# Side-chain substitutions in an antibody Fv against a DUF2442 protein

The target was a DUF2442 domain-containing protein from Pseudomonadota.

Target sequence: MRDVIPLPGYRLAVRFHDGTAGTVDMAAMITAPTAGVFARLRDPAEFARVHVLYGVVTWPGEIDLAPDAMHDALAATGEWVLAA

Starting Fv, with VH and VL each numbered sequentially: VH: EVQLVESGGGLVQPGGSLKLSCAASGFTFSDDWMNWVRQAPGKGLEWVARILNKYQDYDTYYADSVKDRFTISRDDSKNTAYLQMNNLKTEDTAVYYCARDNVPTGLPFDYWGQGTLVTVSS VL: QTVVTQEPSLTVSPGGTVTLTCGSSTGADDEIVGTNWVQQKPGQAPRGLIGSTDVRISGTPARFSGSLLGGKAALTLSGVQPEDEAEYYCLLWSFSPRVFGGGTKLTVL

A model of the two together, with the target as the first chain:
């Protein structure tokens, strides 16, 4: 993981070192009753604290996204939509 | 009310230095990213530099035209962003604006200051 | 190096409709993550109008709308007012340094 930019509507723009890039849509997952630790990210200020830590998309409080699953989805379609 | 107020502009000779300040009020400064944008007389807007917030380790980005001469910084305890300009050239003559990226809403450049004039001339 | 291209000038009658466009010189449309529109009236500081392609920034009149049109960003003014005479800058942004377009001077006659 090289870059991440928070976008409106619980989305991320992401780019990997190999040039694979696209959008991650977390809206369904974050707003679902089953969000678990991701429920904190419903607060836009918390969502906006996303960064890359050791190549992983990460938020404060040890919340992160799986880089391999993200890469595979983006390489296939340019988009990763996380389900509830 | 969101306010951004630039200061520190003035007349300087080529090779000289200036430090600009951007004082912020009316929002949570520490949550946002800050930019400097300049406009030479009769010309368009040119993005100069950006500084992220503490959650992105205050990472900085620069236009190629100013890289290695200009340094953007911030002091969250004073709600202020800065632009240190060294080795100034006549082509750096411009009005310098600060502008914020509202990171929680995902809207860059939503509010701008009034600008401060920098003139580089012998 | 990315160059952002806008129409240098456009003219519209009061009450008319005009669309300003904003495109990348590289044609790398898959690297653009968003667009912004900024208004600058003569003798004034710039003002944000539209962010994230189509989101009006607070205080932007409803006659301004943003969209994508044929792989370019577009700013449409419907029901143009005399006070809309200004220079309009777009920003196409990606992960790299940010680049403004050259600006469109809108004349209302």
């Amino acid at each position: 993981m090289r870059d991440v930019i928070p976008l409106p509507g619980y989305r991320l723009a992401v780019r990997f070192h190999d040039g694979t890039a696209g959008t991650v849509d977390m809206a369904a997952m974050i707003t679902a009753p089953t969000a678990g630790v991701f429920a904190r990210l419903r607060d836009p200020a918390e969502f906006a604290r996303v960064h890359v830590l050791y190549g992983v998309v990460t938020w404060p409080g040890e919340i992160d996204l799986a880089p391999d699953a993200m890469h595979d989805a983006l390489a296939a379609t340019g988009e990763w939509v996380l389900a509830a | 009310e969101v306010q951004l107020v630039e200061s520190g502009g003035g007349l300087v000779q080529p090779g000289g230095s200036l430090k600009l300040s951007c004082a912020a009020s009316g929002f949570t400064f520490s949550d946002d990213w800050m930019n400097w944008v300049r406009q030479a007389p009769g010309k368009g807007l040119e993005w100069v530099a950006r500084i992220l917030n503490k959650y992105q380790d205050y990472d900085t980005y620069y236009a190629d035209s100013v890289k290695d001469r200009f340094t953007i910084s911030r002091d969250d305890s004073k709600n202020t962003a800065y632009l240190q300009m060294n080795n100034l050239k006549t082509e750096d003559t411009a009005v310098y604006y600060c502008a914020r990226d509202n990171v929680p809403t995902g809207l860059p450049f939503d509010y701008w200051g009034q600008g401060t004039l920098v003139t580089v001339s012998s | 190096q990315t160059v952002v291209t806008q129409e240098p000038s456009l003219t519209v009658s009061p009450g008319g409709t005009v669309t300003l466009t904003c495109g990348s010189s590289t044609g790398a449309d898959d690297e653009i993550v968003g667009t912004n529109w900024v208004q600058q009236k003569p003798g004034q500081a710039p003002r944000g109008l539209i962010g994230s392609t189509d989101v009006r920034i607070s205080g932007t009149p409803a006659r301004f709308s943003g969209s994508l049109l044929g792989g370019k960003a577009a700013l449409t003014l419907s029901g143009v007012q005399p006070e809309d005479e200004a220079e309009y800058y777009c920003l196409l942004w990606s992960f790299s340094p940010r680049v403004f377009g050259g600006g469109t001077k809108l004349t209302v006659l």

All structures and binding changes described here were computed, not measured.

## Round 1. VH Tyr55 to Glu

In the starting design, which served as the first reference, VH Tyr55 of CDR-H2 hydrogen-bonded to target Arg49 and lay against both Arg49 and Pro60. After its substitution by Glu, predicted binding was far worse than that of the reference.

The variant could not be placed reliably on the target. Although a carboxylate can pair with arginine, it apparently could not replace the broad tyrosine ring.

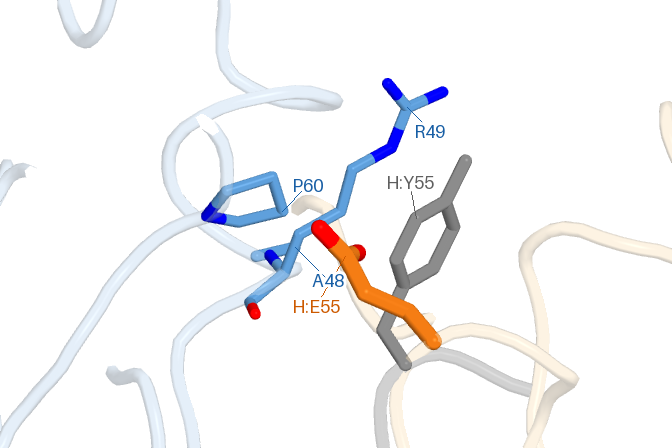
VH Tyr55 (gray) to Glu (orange), overlaid on the reference pose, with target Ala48, Arg49 and Pro60 in blue. Each close-up shows one of several predicted models, with close polar atoms joined by dashes; a bond that most other predictions lack is treated as absent in the text.

## Round 2. VL Trp93 to Phe and VL Phe95 to Lys

In CDR-L3, VL Trp93 rested on target Ile5, while VL Phe95 covered the target strand residues Asp3, Ile5, Ala13, Val14 and Arg15. Substituting Phe and Lys, respectively, was a large predicted loss for binding.

No dependable pose emerged. Shrinking one ring and trading the other for a charge probably disrupted nonpolar packing, though the two effects were not separated.

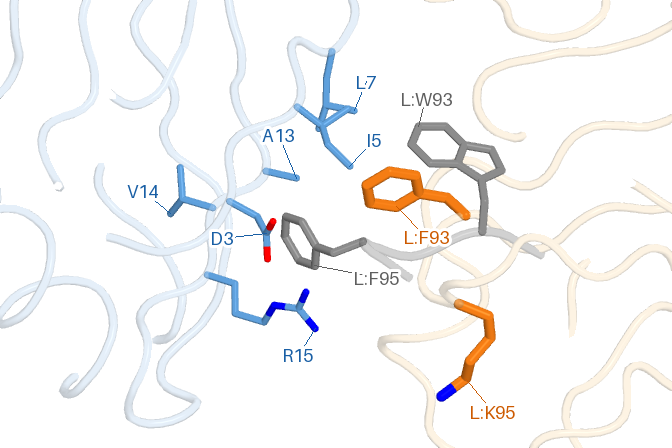
VL Trp93 to Phe and Phe95 to Lys, overlaid on the reference pose near target Ile5, Leu7 and Ala13.

## Round 3. VH Asp31 to Asn

VH Asp31 of CDR-H1 formed a salt bridge with target Arg49. The Asn variant was assessed, and the computed verdict was detrimental.

The amide only grazed target Ala45 and Arg49. Elsewhere, VL Val33 left target Ala13, and VL Ile32 settled against target Ala13, Ala21 and Gly22. Since Asn nearly matches Asp in shape, the missing charge was the likely cause.

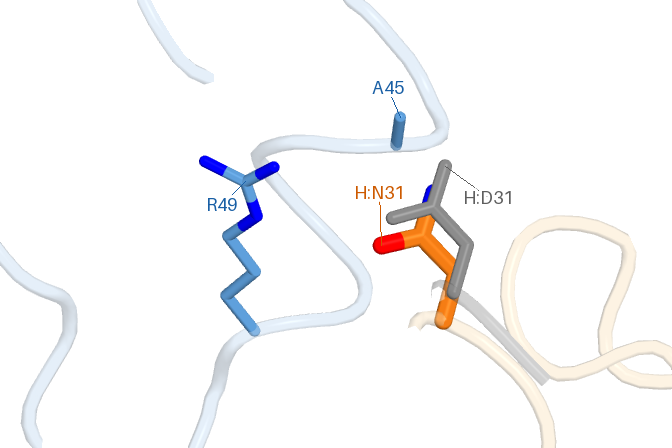
VH Asp31 to Asn, with target Ala45 and Arg49.

## Round 4. VH Tyr55 to Lys and VL Phe95 to Pro

Lys replaced the VH Tyr55 ring at target Arg49 and Pro60, and Pro replaced the VL Phe95 ring on the target's strands. The pair was predicted to strongly disfavor complex formation.

The binding geometry was left uncertain. Lys may have been repelled by target Arg49, and Pro may have distorted CDR-L3 while covering less surface.

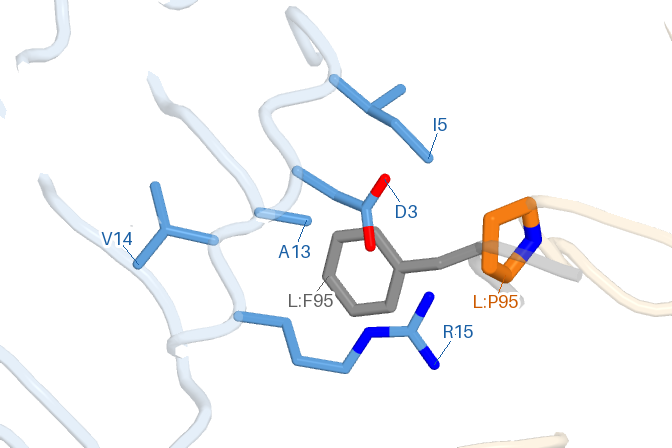
VL Phe95 to Pro, overlaid on the reference pose near target Ile5, Ala13 and Arg15.

## Round 5. VL Phe95 to Gly

This substitution removed the VL Phe95 side chain from the patch around target Ile5 and Ala13. Binding was expected to be far weaker than the reference's.

No convincing complex was obtained. The change at this one position sufficed, presumably because Gly left the patch uncovered and made the loop more flexible.

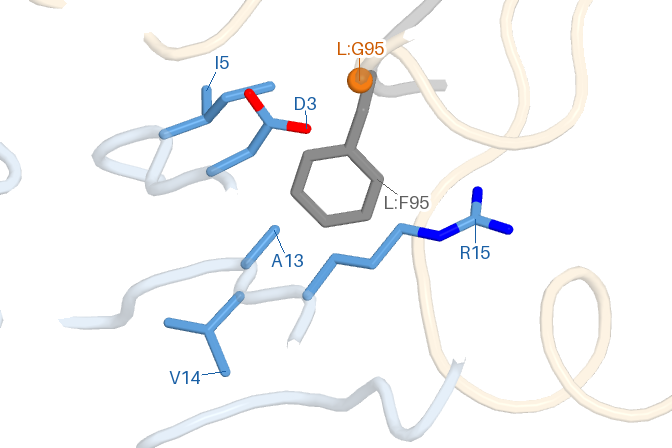
VL Phe95 to Gly, with target Asp3, Ile5, Ala13, Val14 and Arg15.

## Round 6. VH Gly106 to Leu

VH Gly106 of CDR-H3 made only glancing contact with target Pro8. Built into the reference, Leu loosened predicted binding to the target.

The new side chain lay along target Pro6, Leu7 and Pro8, and VH Gln56 gained a hydrogen bond to the backbone of target Ala48. However, VH Pro104 lost target Pro44. The added bulk may have shifted CDR-H3, costing more than the new contacts returned.

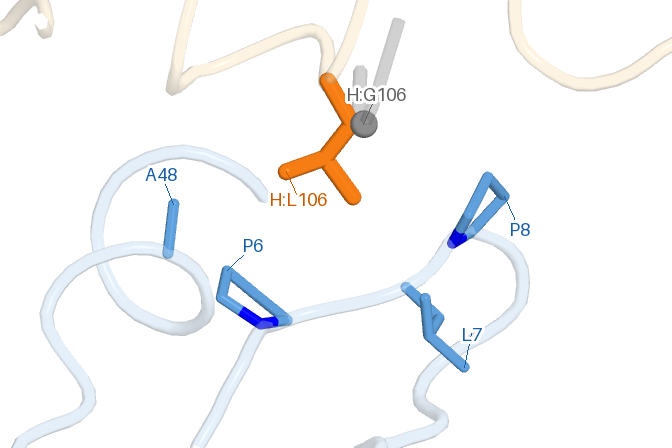
VH Gly106 to Leu, with target Pro6, Leu7, Pro8 and Ala48.

## Round 7. VH Tyr55 to Arg and VL Phe95 to Asp

Arg took the place of VH Tyr55 beside target Arg49, and Asp that of VL Phe95 over target Asp3 and Ile5. Modelled binding was far worse than that of the reference.

There was no trustworthy pose from which to read contacts. Each substitution removed a ring and could have brought like charges together, so either may have contributed.

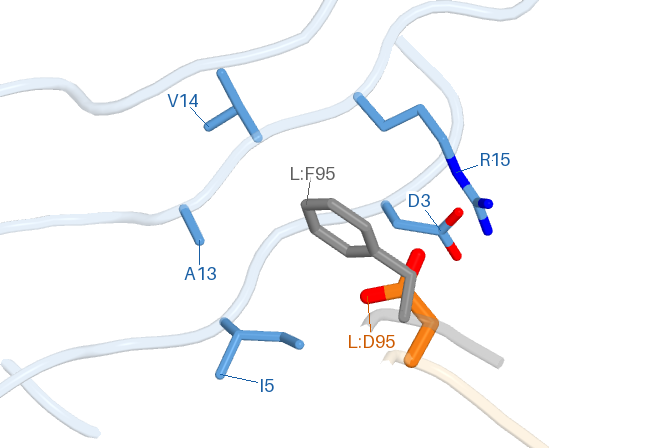
VL Phe95 to Asp, overlaid on the reference pose near target Asp3, Ile5 and Arg15.

## Round 8. VL Phe95 to Leu

VL Phe95, which spanned the target surface between Asp3 and Arg15, became Leu, a smaller but still hydrophobic residue. This was a large predicted loss for binding.

The Fv again had no well-defined placement. Hydrophobicity alone seemed insufficient, suggesting that the patch required the reach and flat face of a phenyl ring.

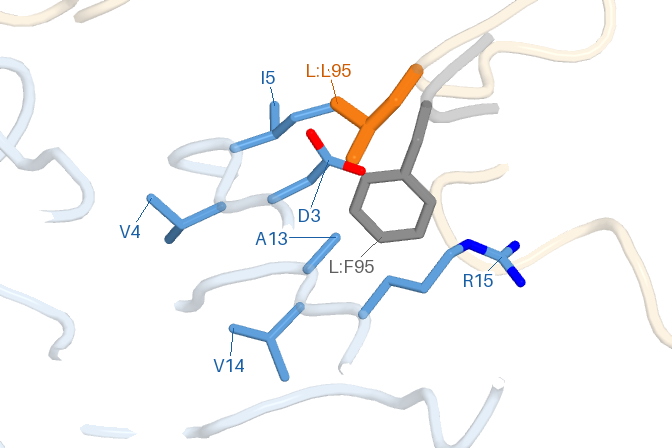
VL Phe95 to Leu, with target Asp3, Ile5, Ala13 and Arg15.

## Round 9. VL Pro97 to Ser

VL Pro97 lay in CDR-L3 without lasting contact with the target. The Ser variant was assessed, and the computed verdict was beneficial. It became the reference.

Ser made no persistent contact either, so the contacts did not explain the gain. Releasing proline's backbone constraint may have helped the loop present VL Trp93 and Phe95.

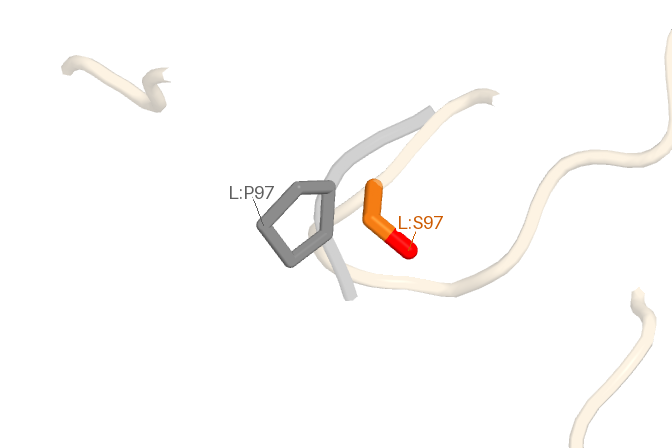
VL Pro97 to Ser, with no target residue near enough to be drawn.

## Round 10. VH Gly106 to Asn and VH Leu107 to Ala

In CDR-H3, VH Gly106 brushed target Pro6 and Pro8, and VH Leu107 just reached Pro8. Their substitution by Asn and Ala was predicted to strongly disfavor complex formation.

Asn pressed against target Leu7 and Pro8, Ala held no regular contact, and VH Trp33 lost target Pro6. Crowding at VH position 106 would agree with round 6, but shortening VH Leu107 could also have deprived the loop of support.

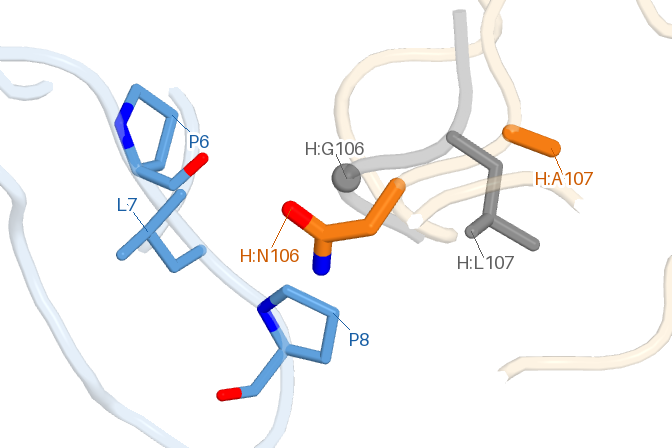
VH Gly106 to Asn and Leu107 to Ala, with target Pro6, Leu7 and Pro8.

## Round 11. VH Gln56 to Ser and VL Phe95 to Tyr

VH Gln56 of CDR-H2 hydrogen-bonded to the backbone of target Val50, and VL Phe95 occupied its patch around target Ile5. With Ser and Tyr in their places, binding was expected to be far weaker than the reference's.

The arrangement of the complex remained unresolved. Ser may have been too short to reach the backbone, or the Tyr hydroxyl may have fitted the patch poorly. Neither was tested alone.

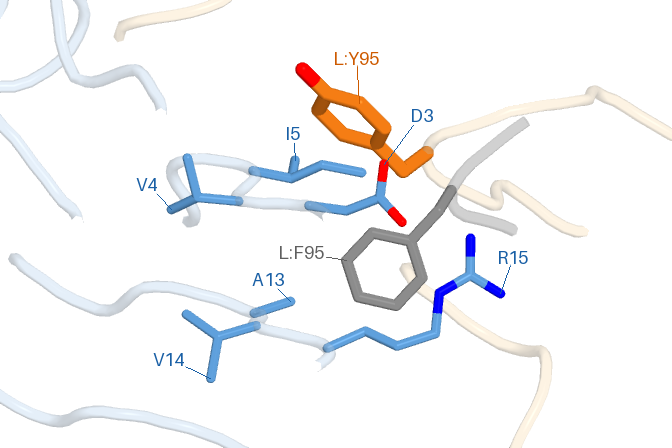
VL Phe95 to Tyr, overlaid on the reference pose near target Ile5, Ala13 and Arg15.

## Round 12. VH Phe109 to Leu

VH Phe109 of CDR-H3 had no sustained contact with the target. Introduced into the reference, Leu tightened predicted binding and was carried forward alongside VL Ser97.

Leu likewise stayed off the target. The effect was presumably indirect, perhaps through altered packing at the base of CDR-H3.

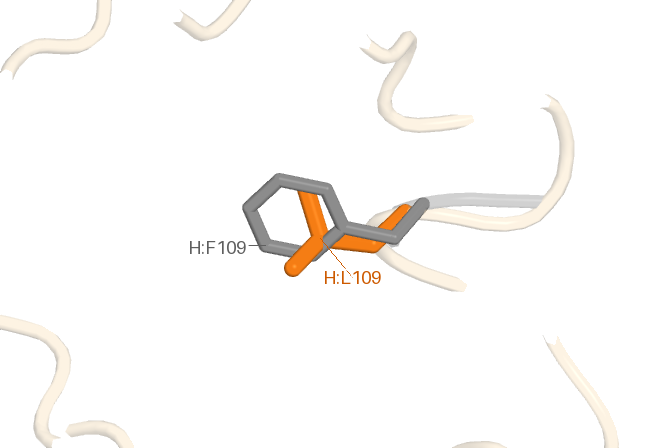
VH Phe109 to Leu, with no target residue close enough to show.

## Round 13. VH Gly106 to Ser and VL Ser52 to Tyr

VH Gly106 lightly touched target Pro6 and Pro8, while VL Ser52 of CDR-L2 sat against Pro8. After substitution by Ser and Tyr, respectively, predicted binding was on par with that of the reference, which was retained.

Both new residues packed against target Leu7 and Pro8. VH Ser106 also hydrogen-bonded to the backbone of target Pro6, and VL Tyr52 met target Arg11 through packing and a hydrogen bond. The cost of stripping water from polar groups may have offset these additions.

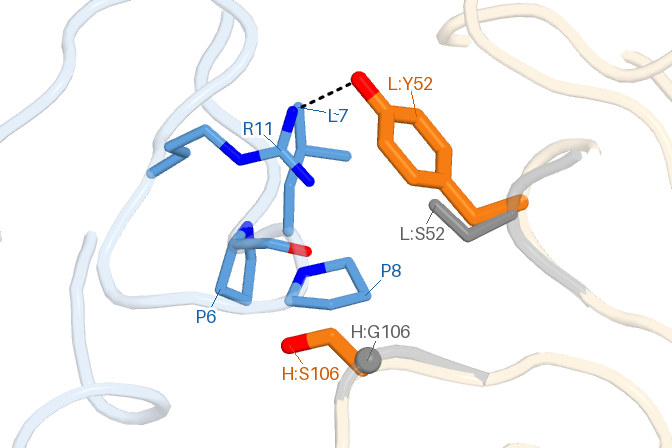
VH Gly106 to Ser and VL Ser52 to Tyr, with target Pro6, Leu7, Pro8 and Arg11.

## Round 14. VH Tyr55 to Met

VH Tyr55, hydrogen-bonded to target Arg49 and resting on Arg49 and Pro60, became the flexible, nonpolar Met. The substitution was a predicted loss for binding.

Met lay against target Arg49 and His51 but lacked the hydrogen bond and the Pro60 contact. VH Trp33, Val103 and Pro104 also lost target Pro6, Ala48 and Pro44, respectively. Nonpolar packing seemed to replace only part of tyrosine's role, consistent with a smaller penalty than Glu had incurred in an earlier reference.

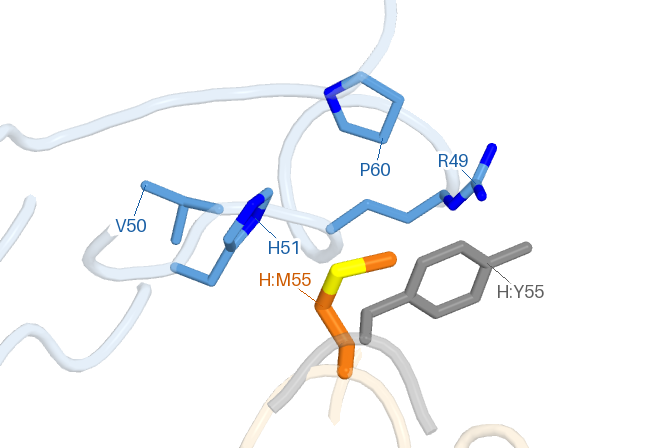
VH Tyr55 to Met, with target Arg49, Val50, His51 and Pro60.

## Round 15. VL Glu31 to Arg and VL Ser52 to Asp

VL Glu31 of CDR-L1 skimmed target Ala21, and VL Ser52 rested on target Pro8. Substituting Arg and Asp was predicted to leave complex formation about unaffected, and the reference stood.

Arg found no stable partner on the target. Asp kept the Pro8 contact and formed a salt bridge with target Arg11, while VL Val33 lost target Ala13. The bridge may have been worth little, or the losses may have cancelled it.

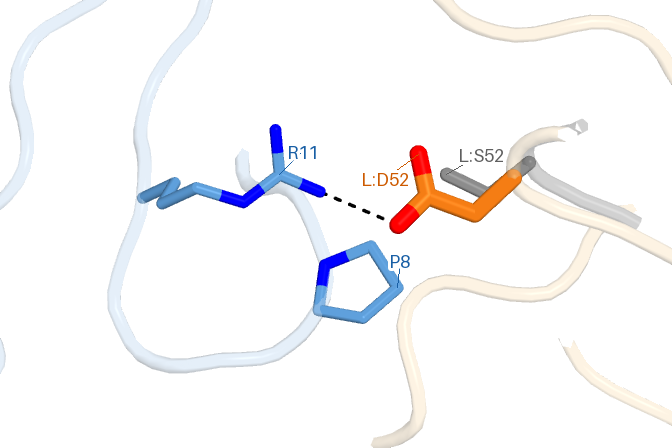
VL Ser52 to Asp, with target Pro8 and Arg11.

## Round 16. VH Leu52 to Asn and VH Asp57 to Ser

Neither VH Leu52 nor VH Asp57, both in CDR-H2, consistently touched the target. With Asn and Ser in their places, binding was expected to be stronger than the reference's, and both were kept.

Neither new residue engaged the target steadily, but VH Gln56 gained a hydrogen bond to the backbone of target Ala48, and VH Pro104 gained packing on the same residue. The pair may have helped seat CDR-H2, although the credit could not be divided.

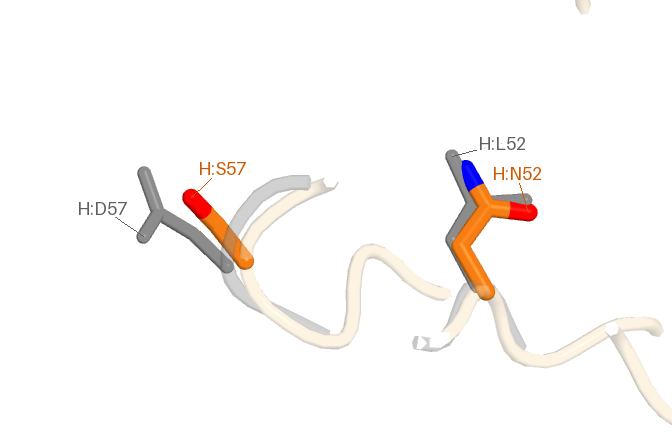
VH Leu52 to Asn and Asp57 to Ser, with no target residue near enough to appear.

## The resulting design and the target's preferences

The best design combined VL Pro97 to Ser with VH Phe109 to Leu, Leu52 to Asn and Asp57 to Ser. Its predicted binding was far better than that of the start, and its interface was modelled with confidence.

Final sequence: VH: EVQLVESGGGLVQPGGSLKLSCAASGFTFSDDWMNWVRQAPGKGLEWVARINNKYQSYDTYYADSVKDRFTISRDDSKNTAYLQMNNLKTEDTAVYYCARDNVPTGLPLDYWGQGTLVTVSS VL: QTVVTQEPSLTVSPGGTVTLTCGSSTGADDEIVGTNWVQQKPGQAPRGLIGSTDVRISGTPARFSGSLLGGKAALTLSGVQPEDEAEYYCLLWSFSSRVFGGGTKLTVL

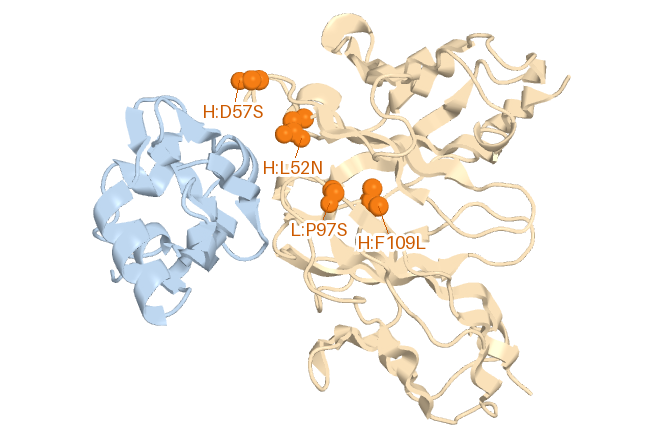
The final complex, with the target in pale blue, the binder in pale orange and side chains that differ from the start as orange spheres.

On the target's strands, the predictions favored aromatic cover, above all Phe at VL position 95, accompanied by VL Trp93 over target Ile5 and Leu7. Around target Arg49, they favored a negative charge at VH position 31 and the ring and hydroxyl of Tyr at VH position 55. The best design also kept VH Gln56, long enough to reach the backbone of target Ala48 and Val50, and the nonpolar VH Val103 and Pro104 against the target helix.

The predictions disfavored smaller or charged replacements for VL Phe95 and VH Tyr55, loss of the charge on VH Asp31, and bulk at VH position 106. Variants with added polar contacts to target Arg11 showed no net advantage. Every predicted gain came from keeping the main contact residues and changing nearby loop positions that had no steady hold on the target themselves.